The target is a bacterial magnesium transporter, or possibly one domain of it.

Target sequence: MPGLTARLDKLVYHYGGKCLPPGKPHAFVYFITLRNISDHTVTLLGRKWVIAQADGNRLVVEGDKIVGETPRLAPGEEFSYNSYHVTGIDAVAHGSFHGIDEQGRRVFTVLPPFAMQIPAGSPDPSCSYDNDGDEPGYSPS

Starting minibinder sequence: MELEIENYETKNIAYLIVLQIPYRKNGKSEIKKRWRVLSAYGTIMELDGKMTLEEVKEYLDSLQ

This is the structural model for those sequences.
């Protein structure tokens, strides 16, 4: 049994449009809680994300710290945070977290995968107003 | 805690502004929230989370 659990508390879609890089107008804000379920103090050291995109490609992001923090959790303590992923296409997020306990043992946990599905009828990729009702393409003018 | 996320256009550059809040639920540990601002060109800046959203917007407007 790993001494660490991770859960997704909330996932929020935000349309960024032209306020985000070209081709990636959709933001998914995820809220995560990590809990120390062991009898030892655990220090969280880093995370890894594998983003499985709907086109079959994968993005891998890994690094030290979690939102700039290395929380030190006593037994039963939790650490919560939010971050985001920007995308142009549907994806599934695979997150994992690692750290070290007070005895020097490595701890690791895997977040259950979660879908980042762009809502149907999402606005035009620009930040300007759109024609999301009844015009499936943009007419030249 | 309320999610703060906003699209913001200055004269020249558009941004996504997100408040990022790391905290411990069962402790009274200090929370060092921060604004994470992503530009349409893909650059990222972090600003002090004690700034109000209006102060963040004013700062972004001041960049030339």
């Amino acid at each position: 049994m790993p001494g660490l659990t991770a859960r997704l508390d909330k996932l929020v879609y935000h349309y960024g449009g032209k306020c985000l890089p070209p081709g990636k107008p959709h933001a998914f804000v995820y809220f995560i809680t990590l809990r120390n379920i062991s009898d030892h103090t655990v220090t969280l050291l880093g995370r890894k994300w594998v983003i499985a995109q709907a086109d079959g490609n994968r993005l891998v992001v890994e690094g030290d710290k979690i939102v700039g923090e290395t929380p030190r959790l006593a037994p039963g303590e939790e650490f919560s945070y939010n971050s985001y992923h920007v995308t142009g296409i549907d994806a599934v997020a695979h997150g994992s977290f690692h750290g070290i306990d007070e005895q020097g043992r490595r701890v690791f946990t895997v977040l259950p995968p979660f879908a980042m599905q762009i809502p149907a009828g999402s606005p035009d990729p620009s930040c300007s107003y759109d024609n999301d009702g009844d015009e499936p393409g943009y007419s030249p003018s | 805690m309320e999610l703060e996320i906003e699209n913001y256009e200055t004269k020249n550059i558009a941004y996504l502004i997100v408040l990022q809040i790391p905290y411990r639920k069962n402790g009274k540990s200090e929370i060092k929230k921060r604004w994470r601002v992503l530009s349409a060109y893909g650059t990222i800046m972090e600003l002090d989370g004690k700034m109000t959203l209006e102060e963040v917007k004013e700062y972004l407007d001041s960049l030339q």

All structures and binding outcomes described here are computed predictions, not measurements.

Changing arginine 36 to alanine renders the binder far less potent at binding the target, by prediction. Arg36, in the binder's third strand, only grazes target Tyr84, yet the variant cannot be placed reliably on the target. So slight a contact does not explain the loss. The starting sequence remains the working design.

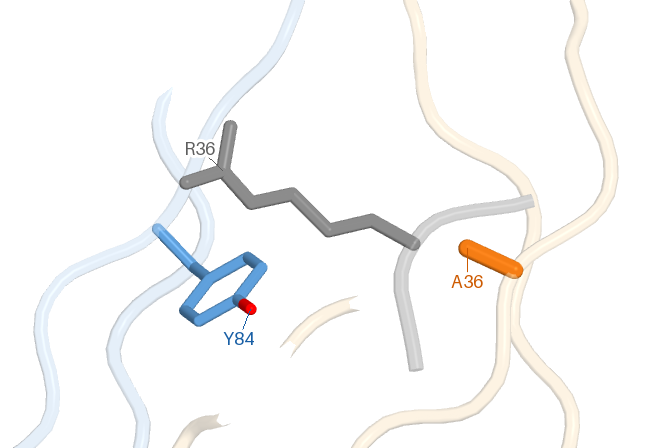
Arginine 36 to alanine, overlaid on the earlier pose near target Tyr84, with the old side chain gray, the new one orange and the target blue. Dashes in these pictures mark polar contacts in a single prediction; a bond that most other predictions lack is treated as absent in the text.

After substitution of isoleucine 5 to histidine and serine 39 to methionine, the binder is expected to hold the target much more loosely than the working design does. Ile5, in the first strand, lies against target His14, while Ser39, in the third, brushes target Cys19 and Pro21. No dependable binding mode emerges, and either substitution could be responsible.

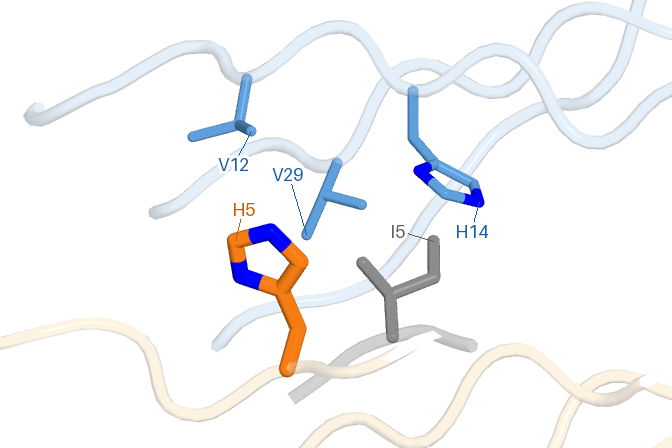
Isoleucine 5 to histidine, with target Val12, His14 and Val29.

With asparagine 7 to valine and alanine 40 to leucine, predicted affinity falls sharply. First-strand Asn7 hydrogen bonds to target His14 and the Tyr15 backbone and rests on Gly16 and Cys19; the binder's loop residue Ala40 skims target residues 18 to 22. The variant's placement is uncertain. Valine cannot form side-chain hydrogen bonds, a plausible cost, although the larger leucine may also interfere.

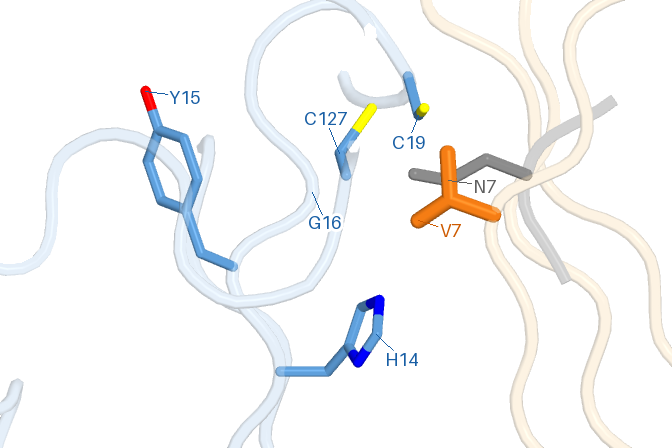
Asparagine 7 to valine, with target His14, Tyr15, Gly16 and Cys19.

For glutamate 6 to proline with isoleucine 21 to valine, the prediction is greatly weakened binding. Binder position 6 loses its marginal contact with target His14, while position 21, in the second strand, keeps its backbone hydrogen bond to target Asn82. Binder Ile5 even gains contacts with target His14 and Val29. The contacts do not account for the result, though proline, lacking an amide hydrogen, may destabilize the first strand.

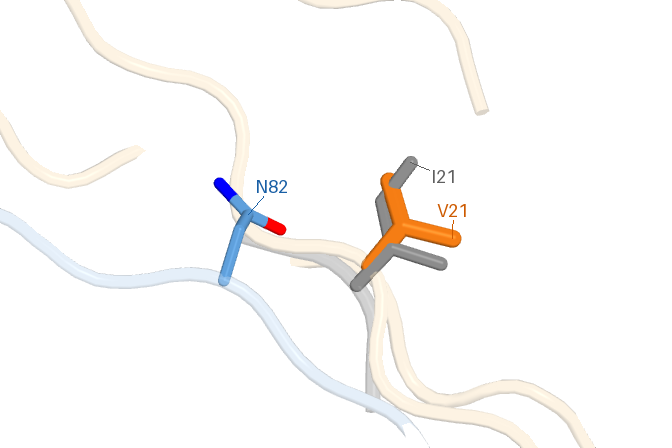
Isoleucine 21 to valine, with target Asn82.

Carrying isoleucine 5 to asparagine and serine 39 to tryptophan, the variant is predicted to be a much weaker binder than the working design. A polar side chain replaces the hydrophobic one against target His14, a bulky ring replaces the serine near target Cys19 and Pro21, and no reliable complex results. Lost packing and crowding are both possible causes.

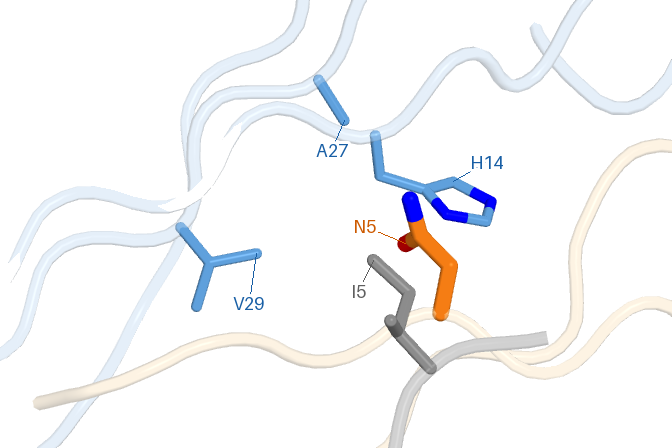
Isoleucine 5 to asparagine, overlaid on the earlier pose, with target His14, Ala27 and Val29.

When tyrosine 15 to glutamine and arginine 24 to glutamate are tried, modelled binding drops steeply. In the binder's second strand, Tyr15 makes only glancing contact with target Cys19, whereas Arg24 forms a salt bridge with target Glu77 and a hydrogen bond to the Arg72 backbone. The variant has no well-defined position. Glutamate would face the like charge of Glu77, which may contribute.

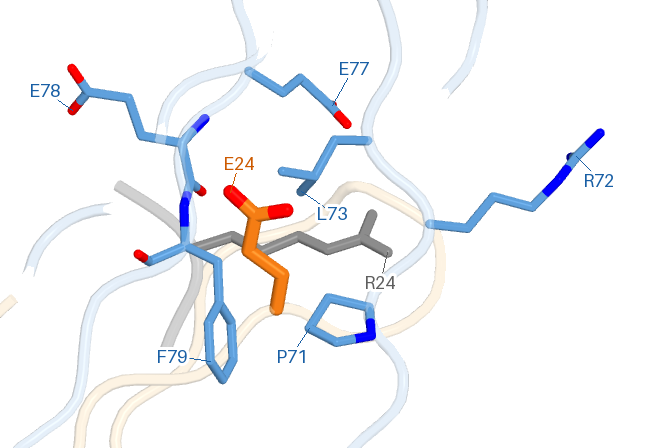
Arginine 24 to glutamate, overlaid on the earlier pose, with target Arg72, Leu73 and Glu77.

Changing glutamate 9 to lysine renders the binder more potent in predicted binding. This first-strand position gives up a salt bridge with target Lys18 for a faint contact with target Tyr129, and binder Leu38 gains packing against target Tyr84. The salt bridge is evidently dispensable, although the local contacts do not show why lysine is preferred. This variant becomes the working design.

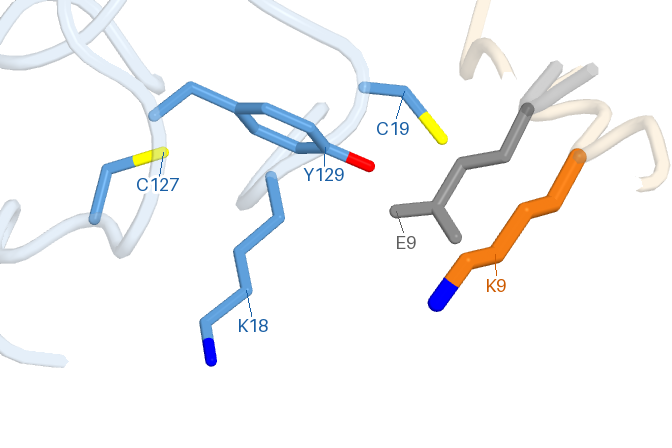
Glutamate 9 to lysine, with target Lys18, Cys19, Cys127 and Tyr129.

After asparagine 7 to tyrosine and arginine 24 to tryptophan, the modelled binder holds the target more loosely than the working design does. Tyr7 lies against target Gly16, Cys19, Leu20, Ser126 and Cys127 but lacks the hydrogen bonds to His14 and Tyr15. Trp24 exchanges the polar links to target Arg72 and Glu77 for packing against Glu69, Pro71 and Phe79. Binder Met1 and Leu3 also lose contacts. The added aromatic surface apparently fails to compensate.

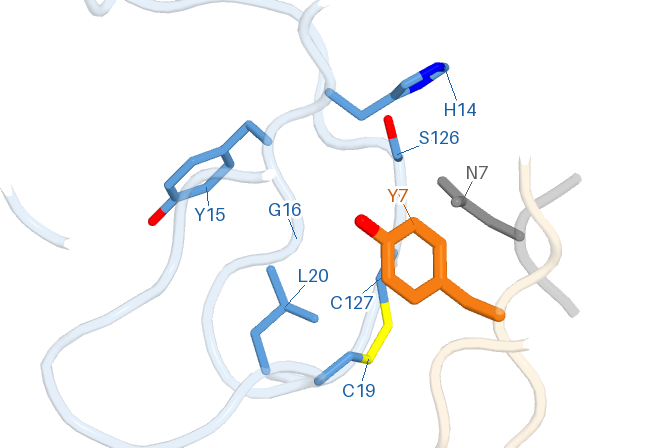
Asparagine 7 to tyrosine, with target His14, Tyr15, Cys19, Leu20 and Cys127.

With lysine 9 to isoleucine and leucine 38 to glycine, computed affinity stays about where it was. Ile9 has no persistent target contact, and glycine removes the third strand's leucine packing against target Leu20, Pro21, Tyr84 and Val86. New contacts may offset this: binder Arg24 meets target Leu73, and binder Ser39 forms a backbone hydrogen bond to target Tyr138. Neither substitution is retained.

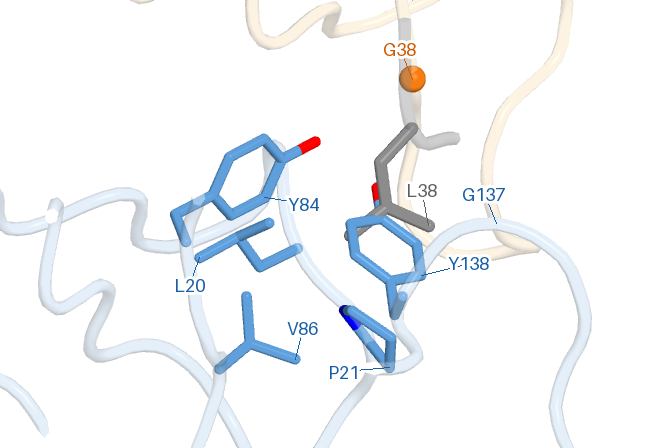
Leucine 38 to glycine, with target Leu20, Pro21, Tyr84, Val86 and Tyr138.

For leucine 19 to phenylalanine, the prediction is weakened binding relative to the working design. This second-strand residue keeps its backbone hydrogen bond to target Asn82, but binder Leu38 loses its packing against target Tyr84. The larger ring adds no target contact, so its effect is probably indirect.

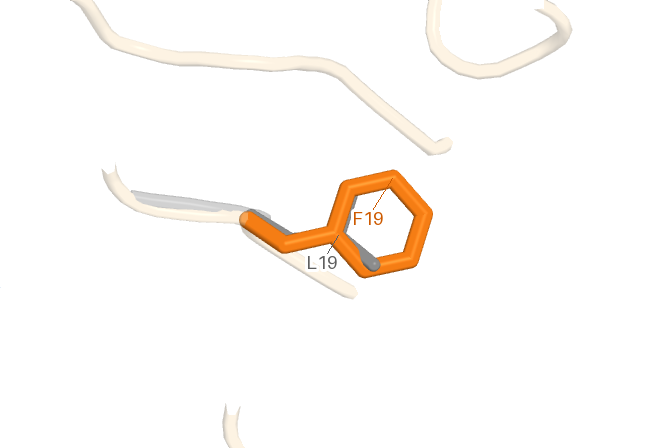
Leucine 19 to phenylalanine, with no target residue near enough to draw.

Carrying tyrosine 15 to phenylalanine and arginine 24 to alanine, the variant is expected to bind more weakly than the working design. Phe15 grazes target Cys19 as tyrosine does. Ala24 loses the bonds to target Arg72 and Glu77 and scarcely reaches Glu78 and Phe79. Shortening the arginine is the more evident explanation, but the missing tyrosine hydroxyl cannot be excluded.

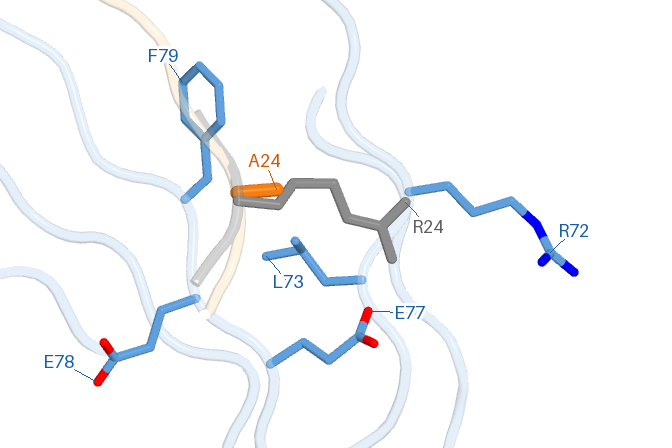
Arginine 24 to alanine, with target Arg72, Glu77, Glu78 and Phe79.

When leucine 3 to phenylalanine and alanine 14 to glycine are tried, modelled binding rises. In the binder's N-terminal loop, Leu3 contacts target Val12, Val29 and Phe31; Phe3 contacts Val29, Phe31 and Asn82. In the second strand, Gly14 keeps only a trace of alanine's contact with target Cys19. An aromatic ring plausibly suits the hydrophobic patch around Phe31, although the effects are not separated. Both substitutions enter the working design.

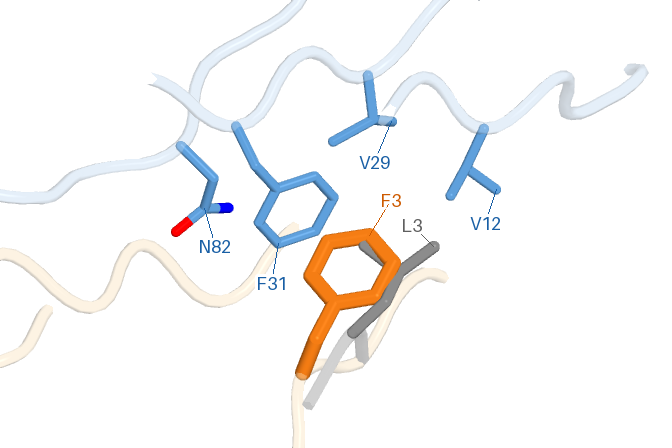
Leucine 3 to phenylalanine, with target Val12, Val29, Phe31 and Asn82.

Changing leucine 38 to isoleucine and serine 39 to tryptophan renders the binder far less potent, by prediction. Ile38 still meets target Leu20 and Tyr84 but not Val86, and Trp39 merely brushes target Cys19 and Pro21. Binder Val18 loses its packing against target Tyr84, while binder Leu16 and Gln20 gain contacts. Since an earlier variant tolerates glycine at position 38, the tryptophan is the likelier cause.

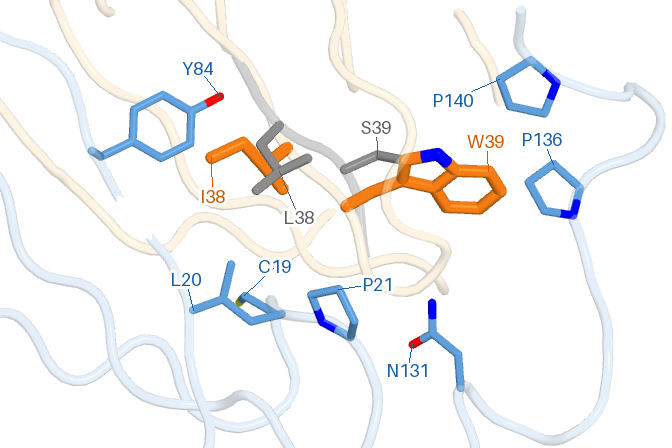
Leucine 38 to isoleucine and serine 39 to tryptophan, with target Cys19, Leu20, Pro21 and Tyr84.

After isoleucine 21 to proline and alanine 40 to serine, the predicted hold on the target is looser than that of the working design. Binder positions 19 and 21 lose their backbone hydrogen bonds to target Asn82, and binder Gln20 loses its bond to target Ser83. Ser40 lacks alanine's backbone pairing with target Cys19, which now pairs with binder Tyr15. The pattern suggests that proline disturbs the second strand's alignment with the target.

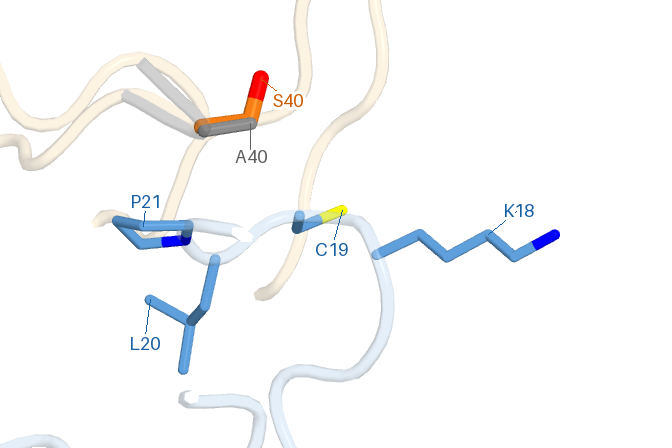
Alanine 40 to serine, with target Lys18, Cys19, Leu20 and Pro21.

With tyrosine 8 to arginine, computed affinity falls markedly. Either residue at this first-strand position only skims target Cys19, and binder Leu16 gains packing against target His14. The interface offers no clear explanation; the tyrosine may instead support the binder's own fold.

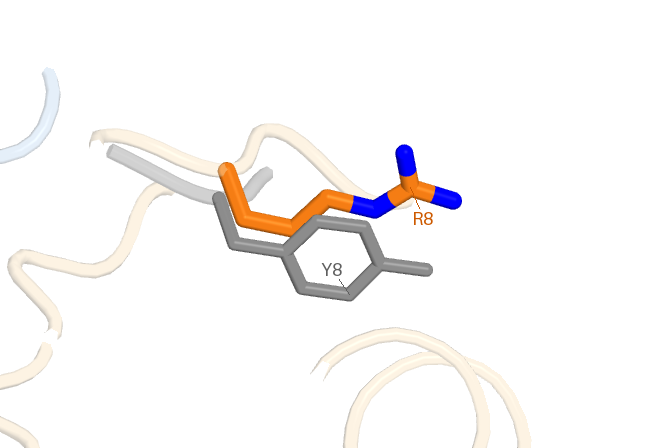
Tyrosine 8 to arginine, with no target residue near enough to draw.

For isoleucine 21 to histidine with serine 39 to phenylalanine, the prediction is severely weakened binding. His21 preserves the backbone hydrogen bond to target Asn82, and Phe39 stays in light contact with target Cys19 but not Pro21. These small changes leave the loss unexplained, though it again accompanies a large residue at position 39.

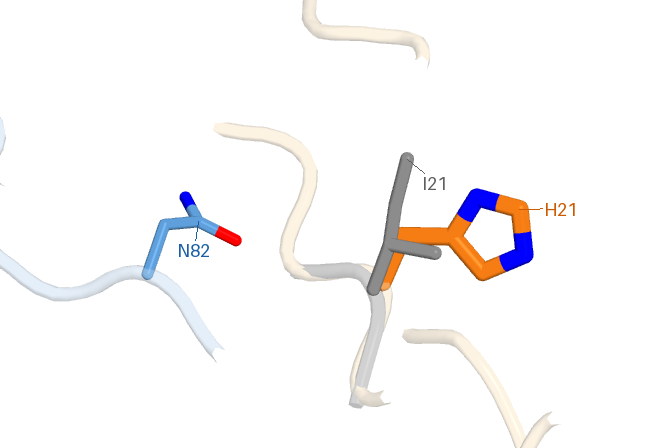
Isoleucine 21 to histidine, with target Asn82.

Carrying proline 22 to alanine and alanine 40 to serine, the variant is predicted to be a stronger binder than the working design. Second-strand Pro22 contacts target Val67, Glu69 and Phe79, whereas Ala22 keeps only Phe79, but neighbouring Ile21 gains a backbone-to-backbone hydrogen bond with target Asn82. Position 40 again loses its pairing with target Cys19, binder Arg34 trades polar links to target Val67 and Glu69 for packing against Val67, and binder Leu38 leaves target Tyr84. Because Ser40 appears in both a gain and a loss, a reasonable inference is that removing proline permits more regular strand pairing. Both substitutions are carried forward.

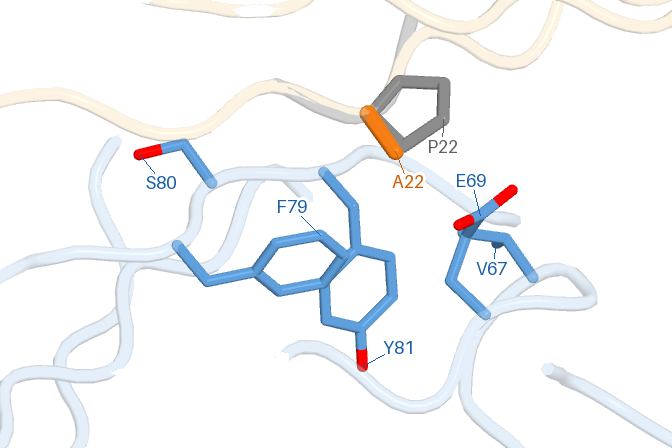
Proline 22 to alanine, with target Val67, Glu69, Phe79 and Ser80.

When glutamate 55 to aspartate is tried, modelled binding holds steady. Neither acidic residue makes lasting contact with the target from this position in the binder's helix. Binder Lys9 gains packing against target Cys127 and Tyr129, and binder Asn12 a backbone hydrogen bond to Tyr129, without evident benefit. The substitution is not retained.

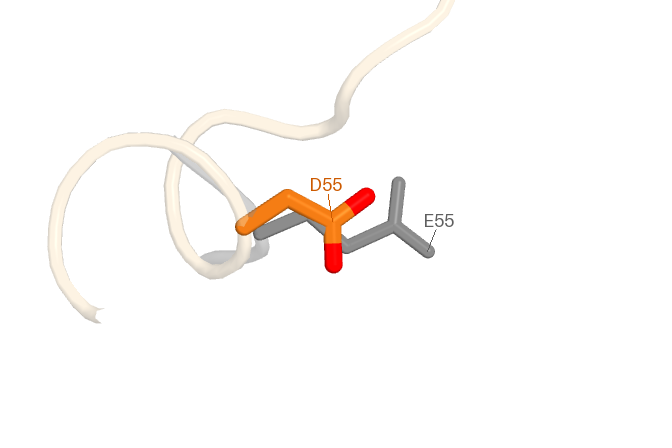
Glutamate 55 to aspartate, with no target residue near enough to draw.

The best design combines glutamate 9 to lysine, leucine 3 to phenylalanine, alanine 14 to glycine, proline 22 to alanine and alanine 40 to serine. It is predicted to bind far better than the starting design, with a confidently modelled interface.

Final sequence: MEFEIENYKTKNIGYLIVLQIAYRKNGKSEIKKRWRVLSSYGTIMELDGKMTLEEVKEYLDSLQ

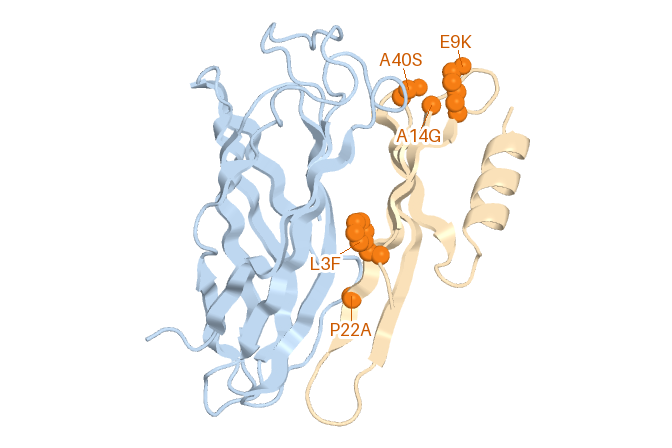
The final complex, with the target pale blue, the binder pale orange and the substituted side chains as orange spheres.

The predictions favor a binder whose second strand and following loop, positions 19 to 25, form backbone hydrogen bonds with target Glu78, Ser80 and Asn82. Here they prefer Leu19, Ile21 and a small residue in place of proline at 22, with polar Gln20 bonding to target Ser83. Every variant replacing binder Arg24 fares worse, although none changes it alone, and in the final model it rests on target Leu73 without the Glu77 salt bridge.

Around this strand, the favored design sets aromatic Phe3 against target Val29 and Phe31, hydrophobic Ile5 and hydrogen-bonding Asn7 against target His14, Leu16 and Leu38 against target Leu20, and Val18 and the long Arg36 side chain against target Tyr84. Single substitutions support keeping binder Tyr8 and Arg36 and choosing lysine over glutamate at position 9. Paired substitutions argue, less conclusively, against proline at strand positions 6 and 21 and against bulky side chains at 39 and 40.